Designing a minibinder for an archaeal Sm domain-containing protein

The starting design is a 74-residue minibinder that rests two helices against an archaeal Sm domain-containing protein.

Target sequence: MAAVTGRRFFEELGQLVDKPVVVEDRAGKTYEGVLLGFDSQSMSVALGDVKGAQGTLYHRLILTGSTISKIMATDRPFNLDGLRERLERVFPNMVQYFAEAGVIVVMNKIRLNETGVIEGTGPAADRVRDIYNRFIAETT

Starting binder: SNKFPMSAEEIQALLKVLKAIGMPRSLLERVVYGELSKQELKELMERVAREVGPENQANYEIAKRWYERTVLPQ

The two are predicted to dock like this:
């Protein structure tokens, strides 16, 4: 990957923190859990709420980097920019997107993220909810 | 709450600095929502001052001016 640098690699890996992943070890065993963190030098990872092969449960699991063959993200990223574009068509010049936080604000008062409207009431908020619901239905 | 109002430019500047120093998304969300107390903002700005790199100095100055003008006097 000519465009991928070490900084971009760790940015992608860091975006998986707090998200469900499947980790496969060199023996082909899989572990499903939430990525809690990683060590950039050893590439060891910490998983939480882990379901291993044959259903064994671990509250925490540390996998050393040398034993890992792949880390697989099972959630697709939510297309917040696509949602922003739809909201902009309905609320021109009234939509702010704070990509670093993953938050969209409409009319300086209606707040939403990938889970839907977090704050806001009234007819405009109802309209935003309708747009969100249609967006989800079309993209899932 | 609206105790410490921020413009969109000020929010974006602070978010960029906080993300660059590795702050978690939940904290970034609280910045957008305006949910940080004066004490939390003080501790946050102290950490930012220690950890901000040269590539974010302009963003840091925007956030610092907002903090000094809006948060400190209260």
């Amino acid at each position: 990957m000519a465009a991928v640098t070490g900084r971009r690699f760790f940015e992608e890996l860091g975006q998986l923190v707090d998200k469900p992943v499947v980790v496969e070890d060199r023996a082909g065993k899989t572990y499903e859990g939430v990525l809690l963190g990683f060590d950039s030098q050893s590439m060891s990872v910490a998983l939480g709420d882990v379901k291993g092969a044959q259903g064994t449960l671990y509250h925490r699991l540390i996998l050393t980097g040398s034993t890992i063959s792949k880390i697989m993200a099972t959630d697709r990223p939510f297309n917040l920019d696509g949602l922003r574009e739809r909201l902009e068509r309905v609320f021109p010049n009234m939509v702010q997107y704070f990509a670093e936080a993953g938050v969209i604000v409409v009319m300086n008062k209606i707040r939403l993220n990938e889970t839907g409207v977090i704050e806001g009431t009234g007819p405009a908020a109802d309209r935003v909810r309708d747009i969100y619901n249609r967006f989800i239905a079309e993209t899932t | 709450s609206n105790k410490f109002p921020m413009s969109a430019e000020e929010i974006q500047a602070l978010l960029k600095v906080l993300k660059a120093i590795g702050m978690p998304r939940s904290l970034l969300e609280r910045v957008v929502y305006g949910e940080l107390s004066k004490q939390e903002l003080k501790e946050l700005m102290e950490r930012v001052a220690r950890e901000v790199g040269p590539e974010n100095q302009a963003n840091y100055e925007i956030a610092k001016r907002w903090y000094e003008r809006t948060v400190l006097p209260q």

Binder helix 1 places I11, Q12 and L15 against target F98, a strand residue, and K16 and K19 against target E100. Binder helix 2 uses R25, L28, V32 and Y33 to cover a patch including target A101, V103, R111 and E114. All structures and effects on binding described here are computed, and none has been checked by experiment. Each variant is built from and compared with the template, the best design up to that point.

1. What does K3L do in the binder's N-terminal loop? Prediction: The change is neutral. Neither lysine nor leucine keeps contact with the target, and the template is unchanged.

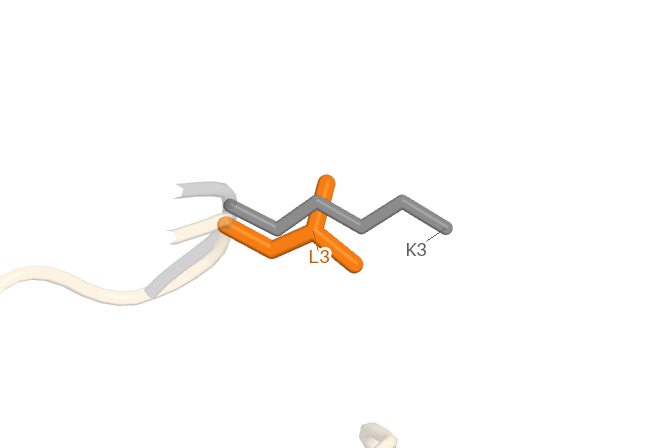
K3L is shown with the old side chain gray and the new one orange; target residues, blue in close-ups, are too distant to appear. Each close-up shows one of several predicted models, with close polar atoms joined by dashes; some don't hold up in repeat predictions, and the text doesn't count them.

2. How does V32M+Y33E in helix 2 fare? Prediction: It scores far below the template. Binder V32 lies against target F98 and V103, and binder Y33 against target V103, R111 and I118. The variant has no reliable placement, perhaps because glutamate brings charge to a partly nonpolar patch, although methionine may also fit poorly.

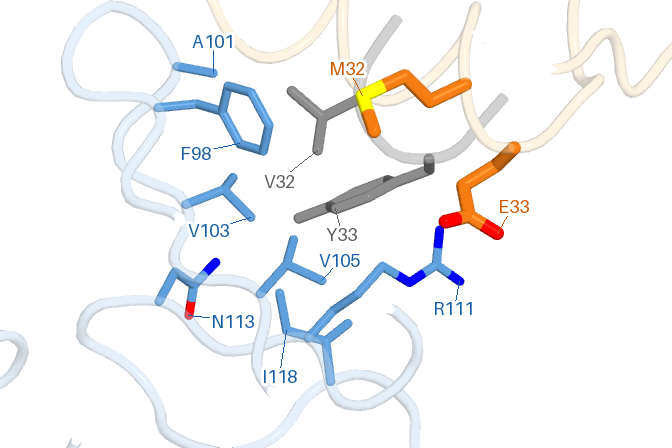
V32M+Y33E is shown with target F98, V103, R111 and I118.

3. What follows from A20G in helix 1? Prediction: The variant scores level with the template and is not kept. Glycine generally makes helices more flexible, but neither residue here steadily touches the target.

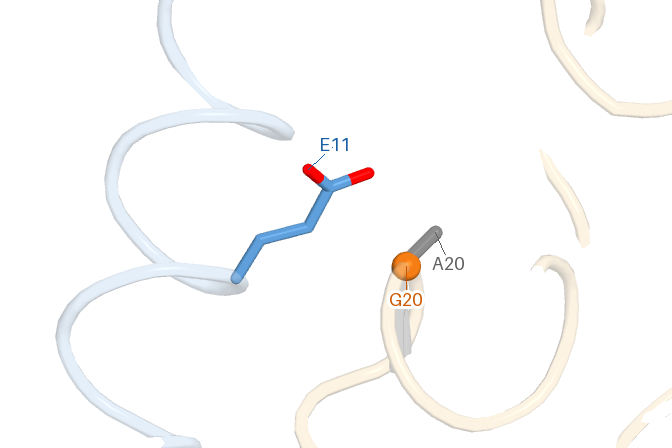
A20G appears with target E11.

4. What is the effect of K16Q+E29D, one change in each helix? Prediction: The calculation strongly disfavors it. In the template, binder K16 meets target E100, while binder E29 grazes target A101, V103 and N113. Losing a positive charge beside glutamate could matter, but the variant's position is too uncertain to tell.

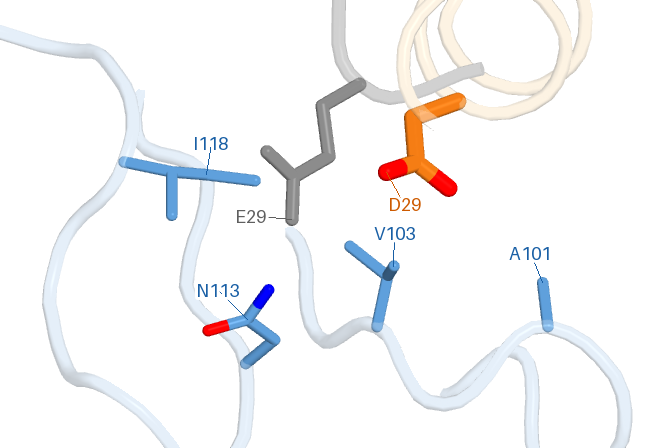
E29D is shown with target A101, V103, N113 and I118.

5. How does Y33M in helix 2 compare? Prediction: It is about neutral, so tyrosine stays. Methionine keeps target R111 and I118 and reaches E119, but gives up V103 and the backbone hydrogen bond to R111. Binder E29 gains contacts with target V103 and N113, which may compensate.

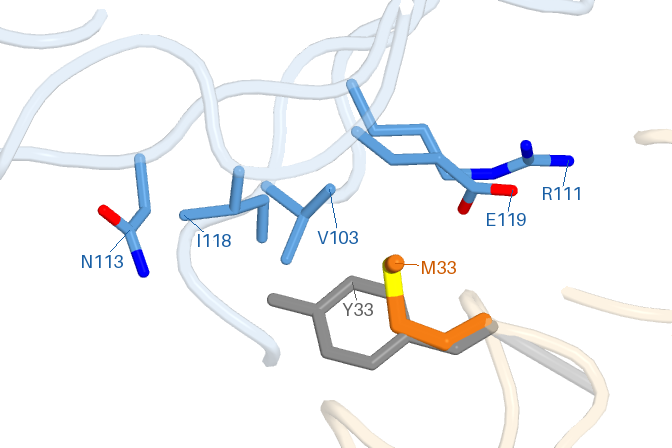
Y33M appears with target V103, R111, I118 and E119.

6. What happens with L15F+R25Y, spanning both helices? Prediction: The pair is strongly deleterious, leaving no dependable pose. Binder L15 rests on target F98; binder R25 hydrogen-bonds to the backbone of target A101 and G102 and forms a salt bridge with E114. Tyrosine cannot supply that charge pairing, though the bulkier phenylalanine may contribute too.

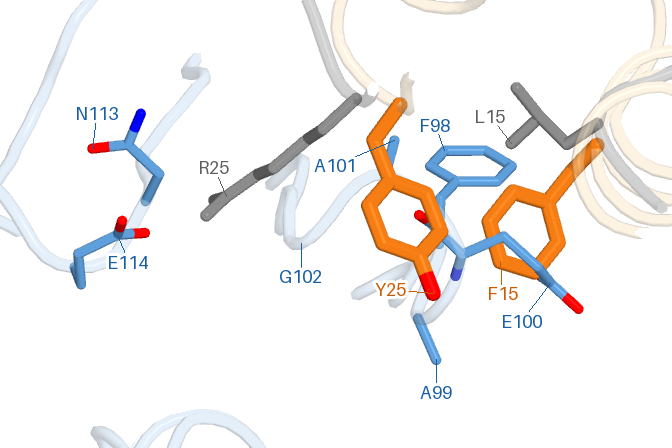
L15F+R25Y is shown with target F98, A101, G102 and E114.

7. Where does K19N+E29L, also spanning both helices, stand? Prediction: It scores below the template. Binder K19 touches target E100, and binder E29 only brushes the surface. The variant cannot be placed with confidence, so its contacts offer no explanation.

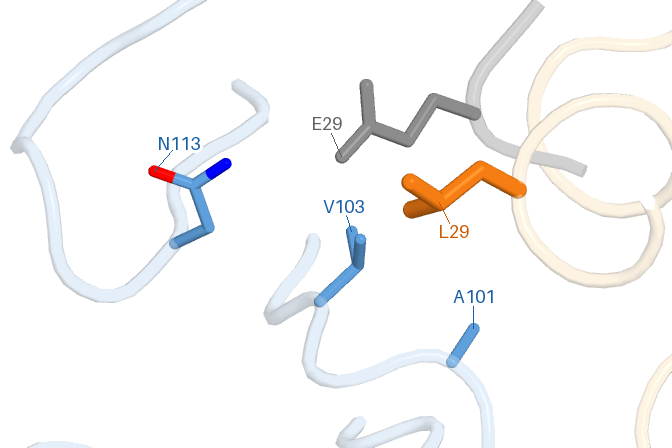
E29L appears with target A101, V103 and N113.

8. What does R25N alone do in helix 2? Prediction: It is expected to destabilize the complex greatly, and no clear pose emerges. Short, uncharged asparagine probably cannot replace arginine's links to both the target backbone at A101 and G102 and the carboxylate of target E114.

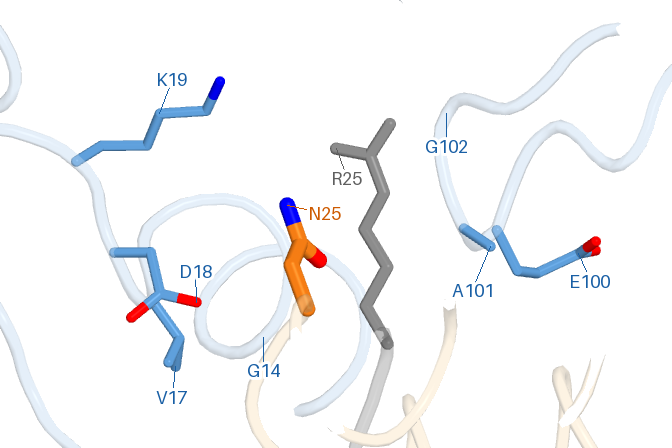
R25N is shown with target residues including E100, A101 and G102.

9. What does E29R do one turn along that helix? Prediction: It scores above the template and replaces it. Where glutamate made only glancing contact, arginine hydrogen-bonds to the backbone of target A101 and G102, lies against A101, V103 and N113, and pairs with E114. A long, positive hydrogen-bond donor appears to suit this acidic, carbonyl-lined site. Binder R25 meanwhile loses its bond to target G102.

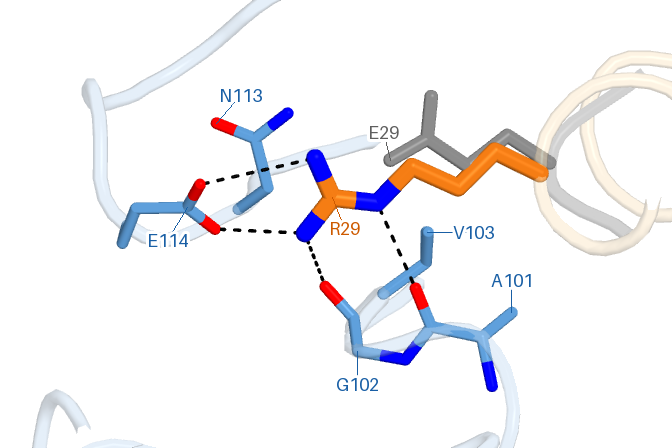
E29R appears with target A101, G102, V103, N113 and E114.

10. How does S7W, in the loop before helix 1, fare? Prediction: It is heavily disfavored by the calculation. Serine has no lasting target contact in this template, and the tryptophan variant has no trustworthy placement. The contacts do not explain the drop.

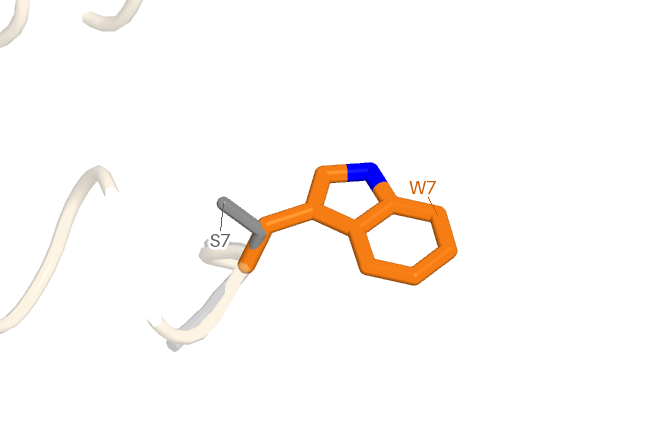
S7W is shown with no target residue near enough to draw.

11. What follows from L28V+R29I in helix 2? Prediction: The variant falls far below the template, with its pose unresolved. Binder L28 sits against target E100 and A101, which the shorter valine may miss. Isoleucine also cannot make binder R29's side-chain hydrogen bonds or salt bridge, so either change could be responsible.

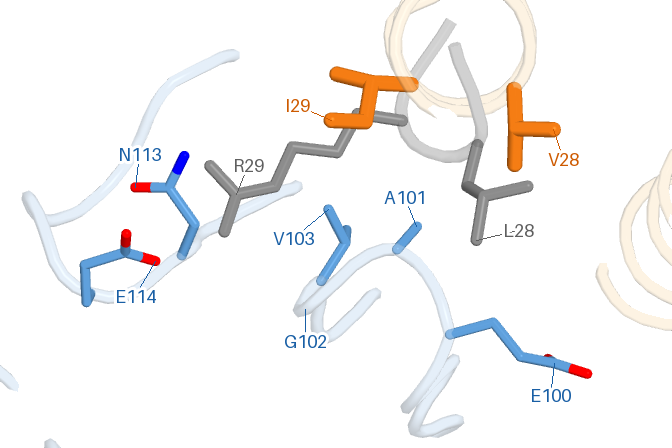
L28V+R29I appears with target E100, A101, G102 and E114.

12. What is the effect of A8L+R29Y, one change in each helix? Prediction: It is strongly deleterious, and the binder's placement becomes uncertain. Leucine may crowd the spot where binder A8 meets target F98, while tyrosine lacks arginine's charge for target E114.

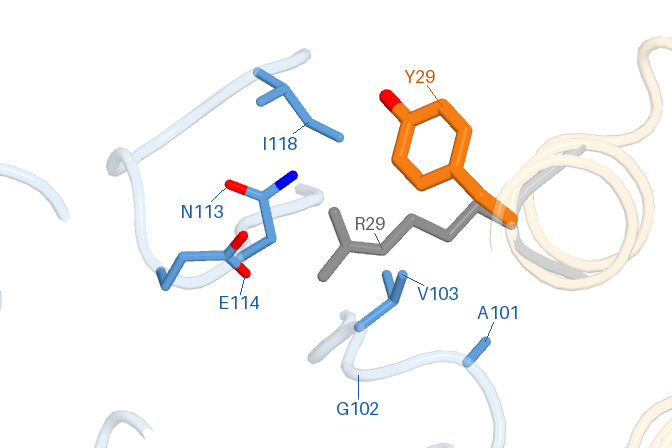
R29Y is shown with target A101, G102, N113 and E114.

13. How does R29K+Y33F in helix 2 compare? Prediction: It scores far lower, without a convincing pose. Lysine keeps the charge but has fewer hydrogen-bond donors to offer target A101 and G102. Phenylalanine keeps the ring but lacks the hydroxyl for binder Y33's bond to target N113. Either polar loss might matter.

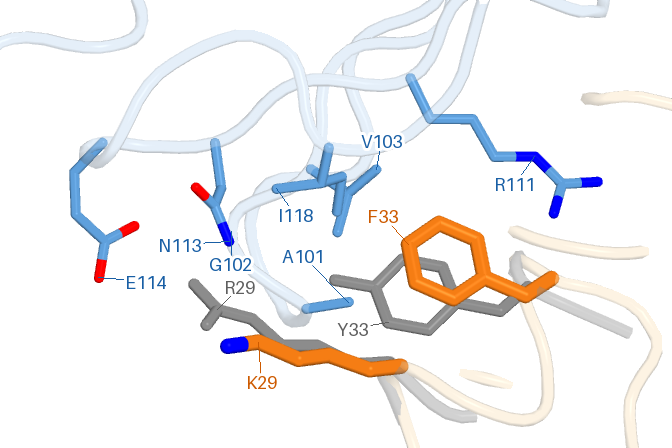
R29K+Y33F appears with target A101, G102, R111, N113 and E114.

14. What happens with A8G+Q12H in helix 1? Prediction: The pair is expected to destabilize the complex severely. The binder shifts, and its position 8 trades packing against target F98 for backbone hydrogen bonding with N108. Histidine still meets F98 but lacks glutamine's bond to the backbone of target Y97. Binder L15 and L28 also lose some packing, and these losses may outweigh gains such as binder K19's salt bridge to target E100.

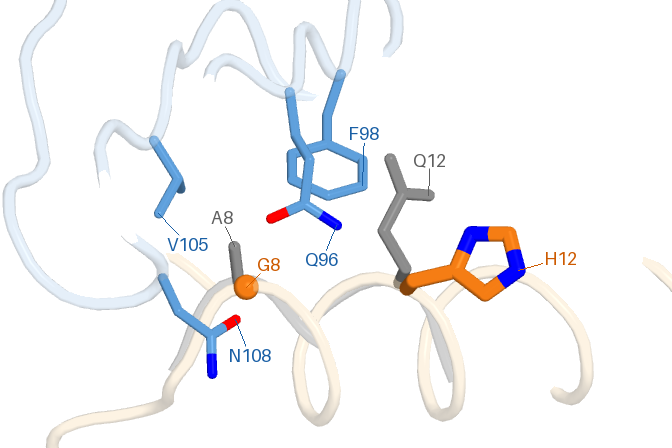
A8G+Q12H is shown with target Q96, F98, V105 and N108.

15. Where does I11E+R25N, spanning both helices, stand? Prediction: The calculation strongly disfavors it and finds no reliable pose. Glutamate puts charge where binder I11 covers target F98, and asparagine replaces an arginine bonded to the backbone of target A101. R25N was already deleterious on the earlier template, so the share due to I11E is unknown.

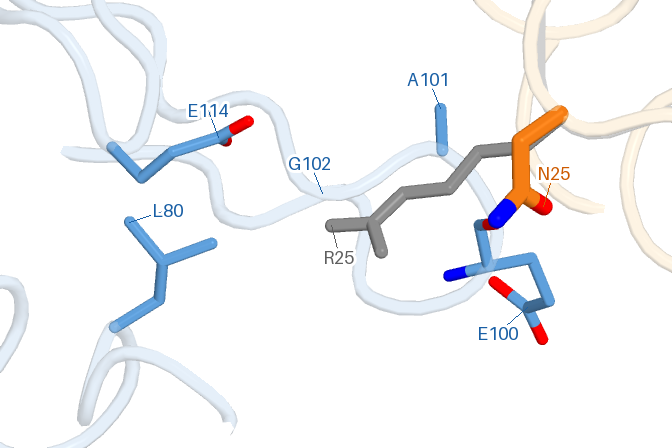
R25N appears with target E100, A101, G102 and E114.

16. What follows from Q12R+V32G, also spanning both helices? Prediction: The pair is beneficial and becomes the template. Arginine stays against target F98 but drops the bond to Y97. Glycine gives up valine's packing against target F98 and V103, and its backbone hydrogen-bonds to R111. The pose shifts, bringing binder N2 to target E119 and binder A8 to target V105 and N108, while some packing against target E100 and A101 is lost. This reseating may explain the gain, but neither change is tested alone.

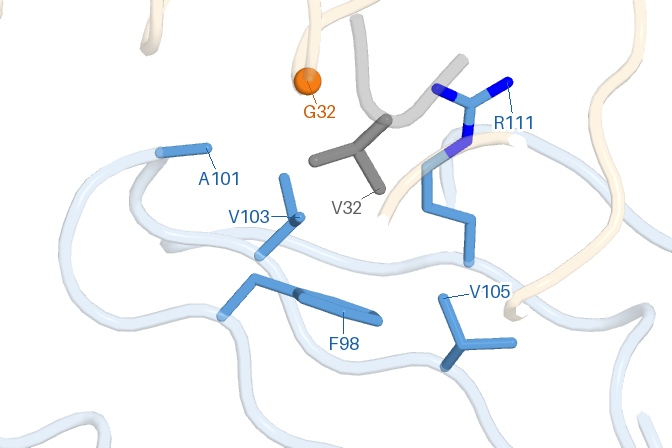
V32G is shown with target F98, V103, V105 and R111.

17. How does S7W+Y33H, in the loop and helix 2, fare? Prediction: It is favored by the calculation, and both changes are carried forward. Serine only grazed target N108, whereas tryptophan lies against N108 and K109. Tyrosine rested on target G102, V103 and N113; histidine hydrogen-bonds to N113 and the backbone of A101 and G102. Because S7W alone was strongly deleterious earlier, its effect may depend on the shifted pose or on the histidine.

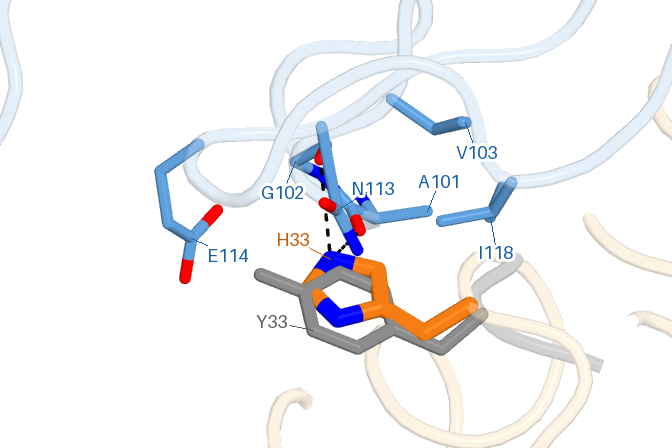
Y33H appears with target A101, G102, V103 and N113.

18. What does R25Y+R29L do in helix 2? Prediction: It scores far below the template and has no well-defined pose. Binder R25 now only skims target A99 and E100, but binder R29 still touches target A101 and pairs with E114. Losing that salt bridge is a plausible cause, though R25Y may contribute.

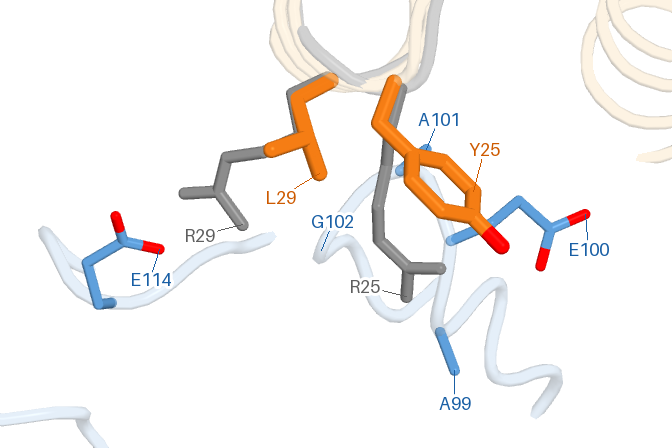
R25Y+R29L is shown with target A99, E100, A101 and E114.

The best design overall carries S7W+Q12R+E29R+V32G+Y33H. It scores far above the start, and its interface is predicted with confidence.

Final binder: SNKFPMWAEEIRALLKVLKAIGMPRSLLRRVGHGELSKQELKELMERVAREVGPENQANYEIAKRWYERTVLPQ

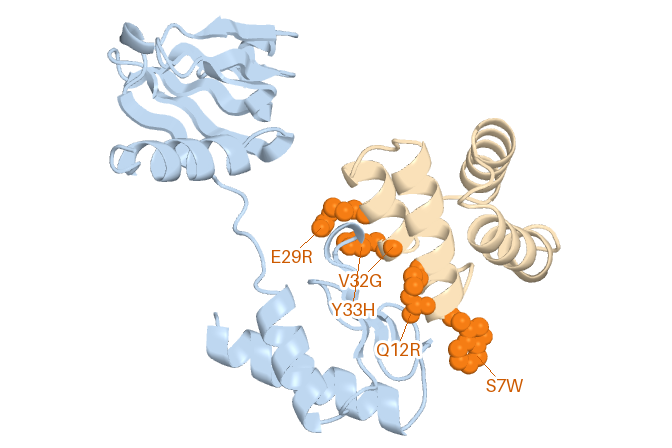
The final complex shows the target in pale blue and the binder in pale orange, with side chains that differ from the start as orange spheres.

The predictions favor a binder that covers target F98 with nonpolar side chains, here I11 and L15, joined by binder R12, which also hydrogen-bonds to target Q96. On helix 2, they favor arginine at position 29 to pair with target E114, and a hydrogen-bond donor for the target backbone at A101 and G102, a role finally filled by binder H33.

In the final pose, the small binder residues A8 and G32 offer their backbones to target N108 and R111, respectively, while the binder's N-terminal loop reaches target E119, N108 and K109. Binder W7, R12, G32 and H33 are supported only in combination. The calculations disfavor every variant that replaces binder R25 or R29, as well as the pairs that put glutamate at binder position 11 or 33, and changes away from the interface at binder positions 3 and 20 bring no predicted gain.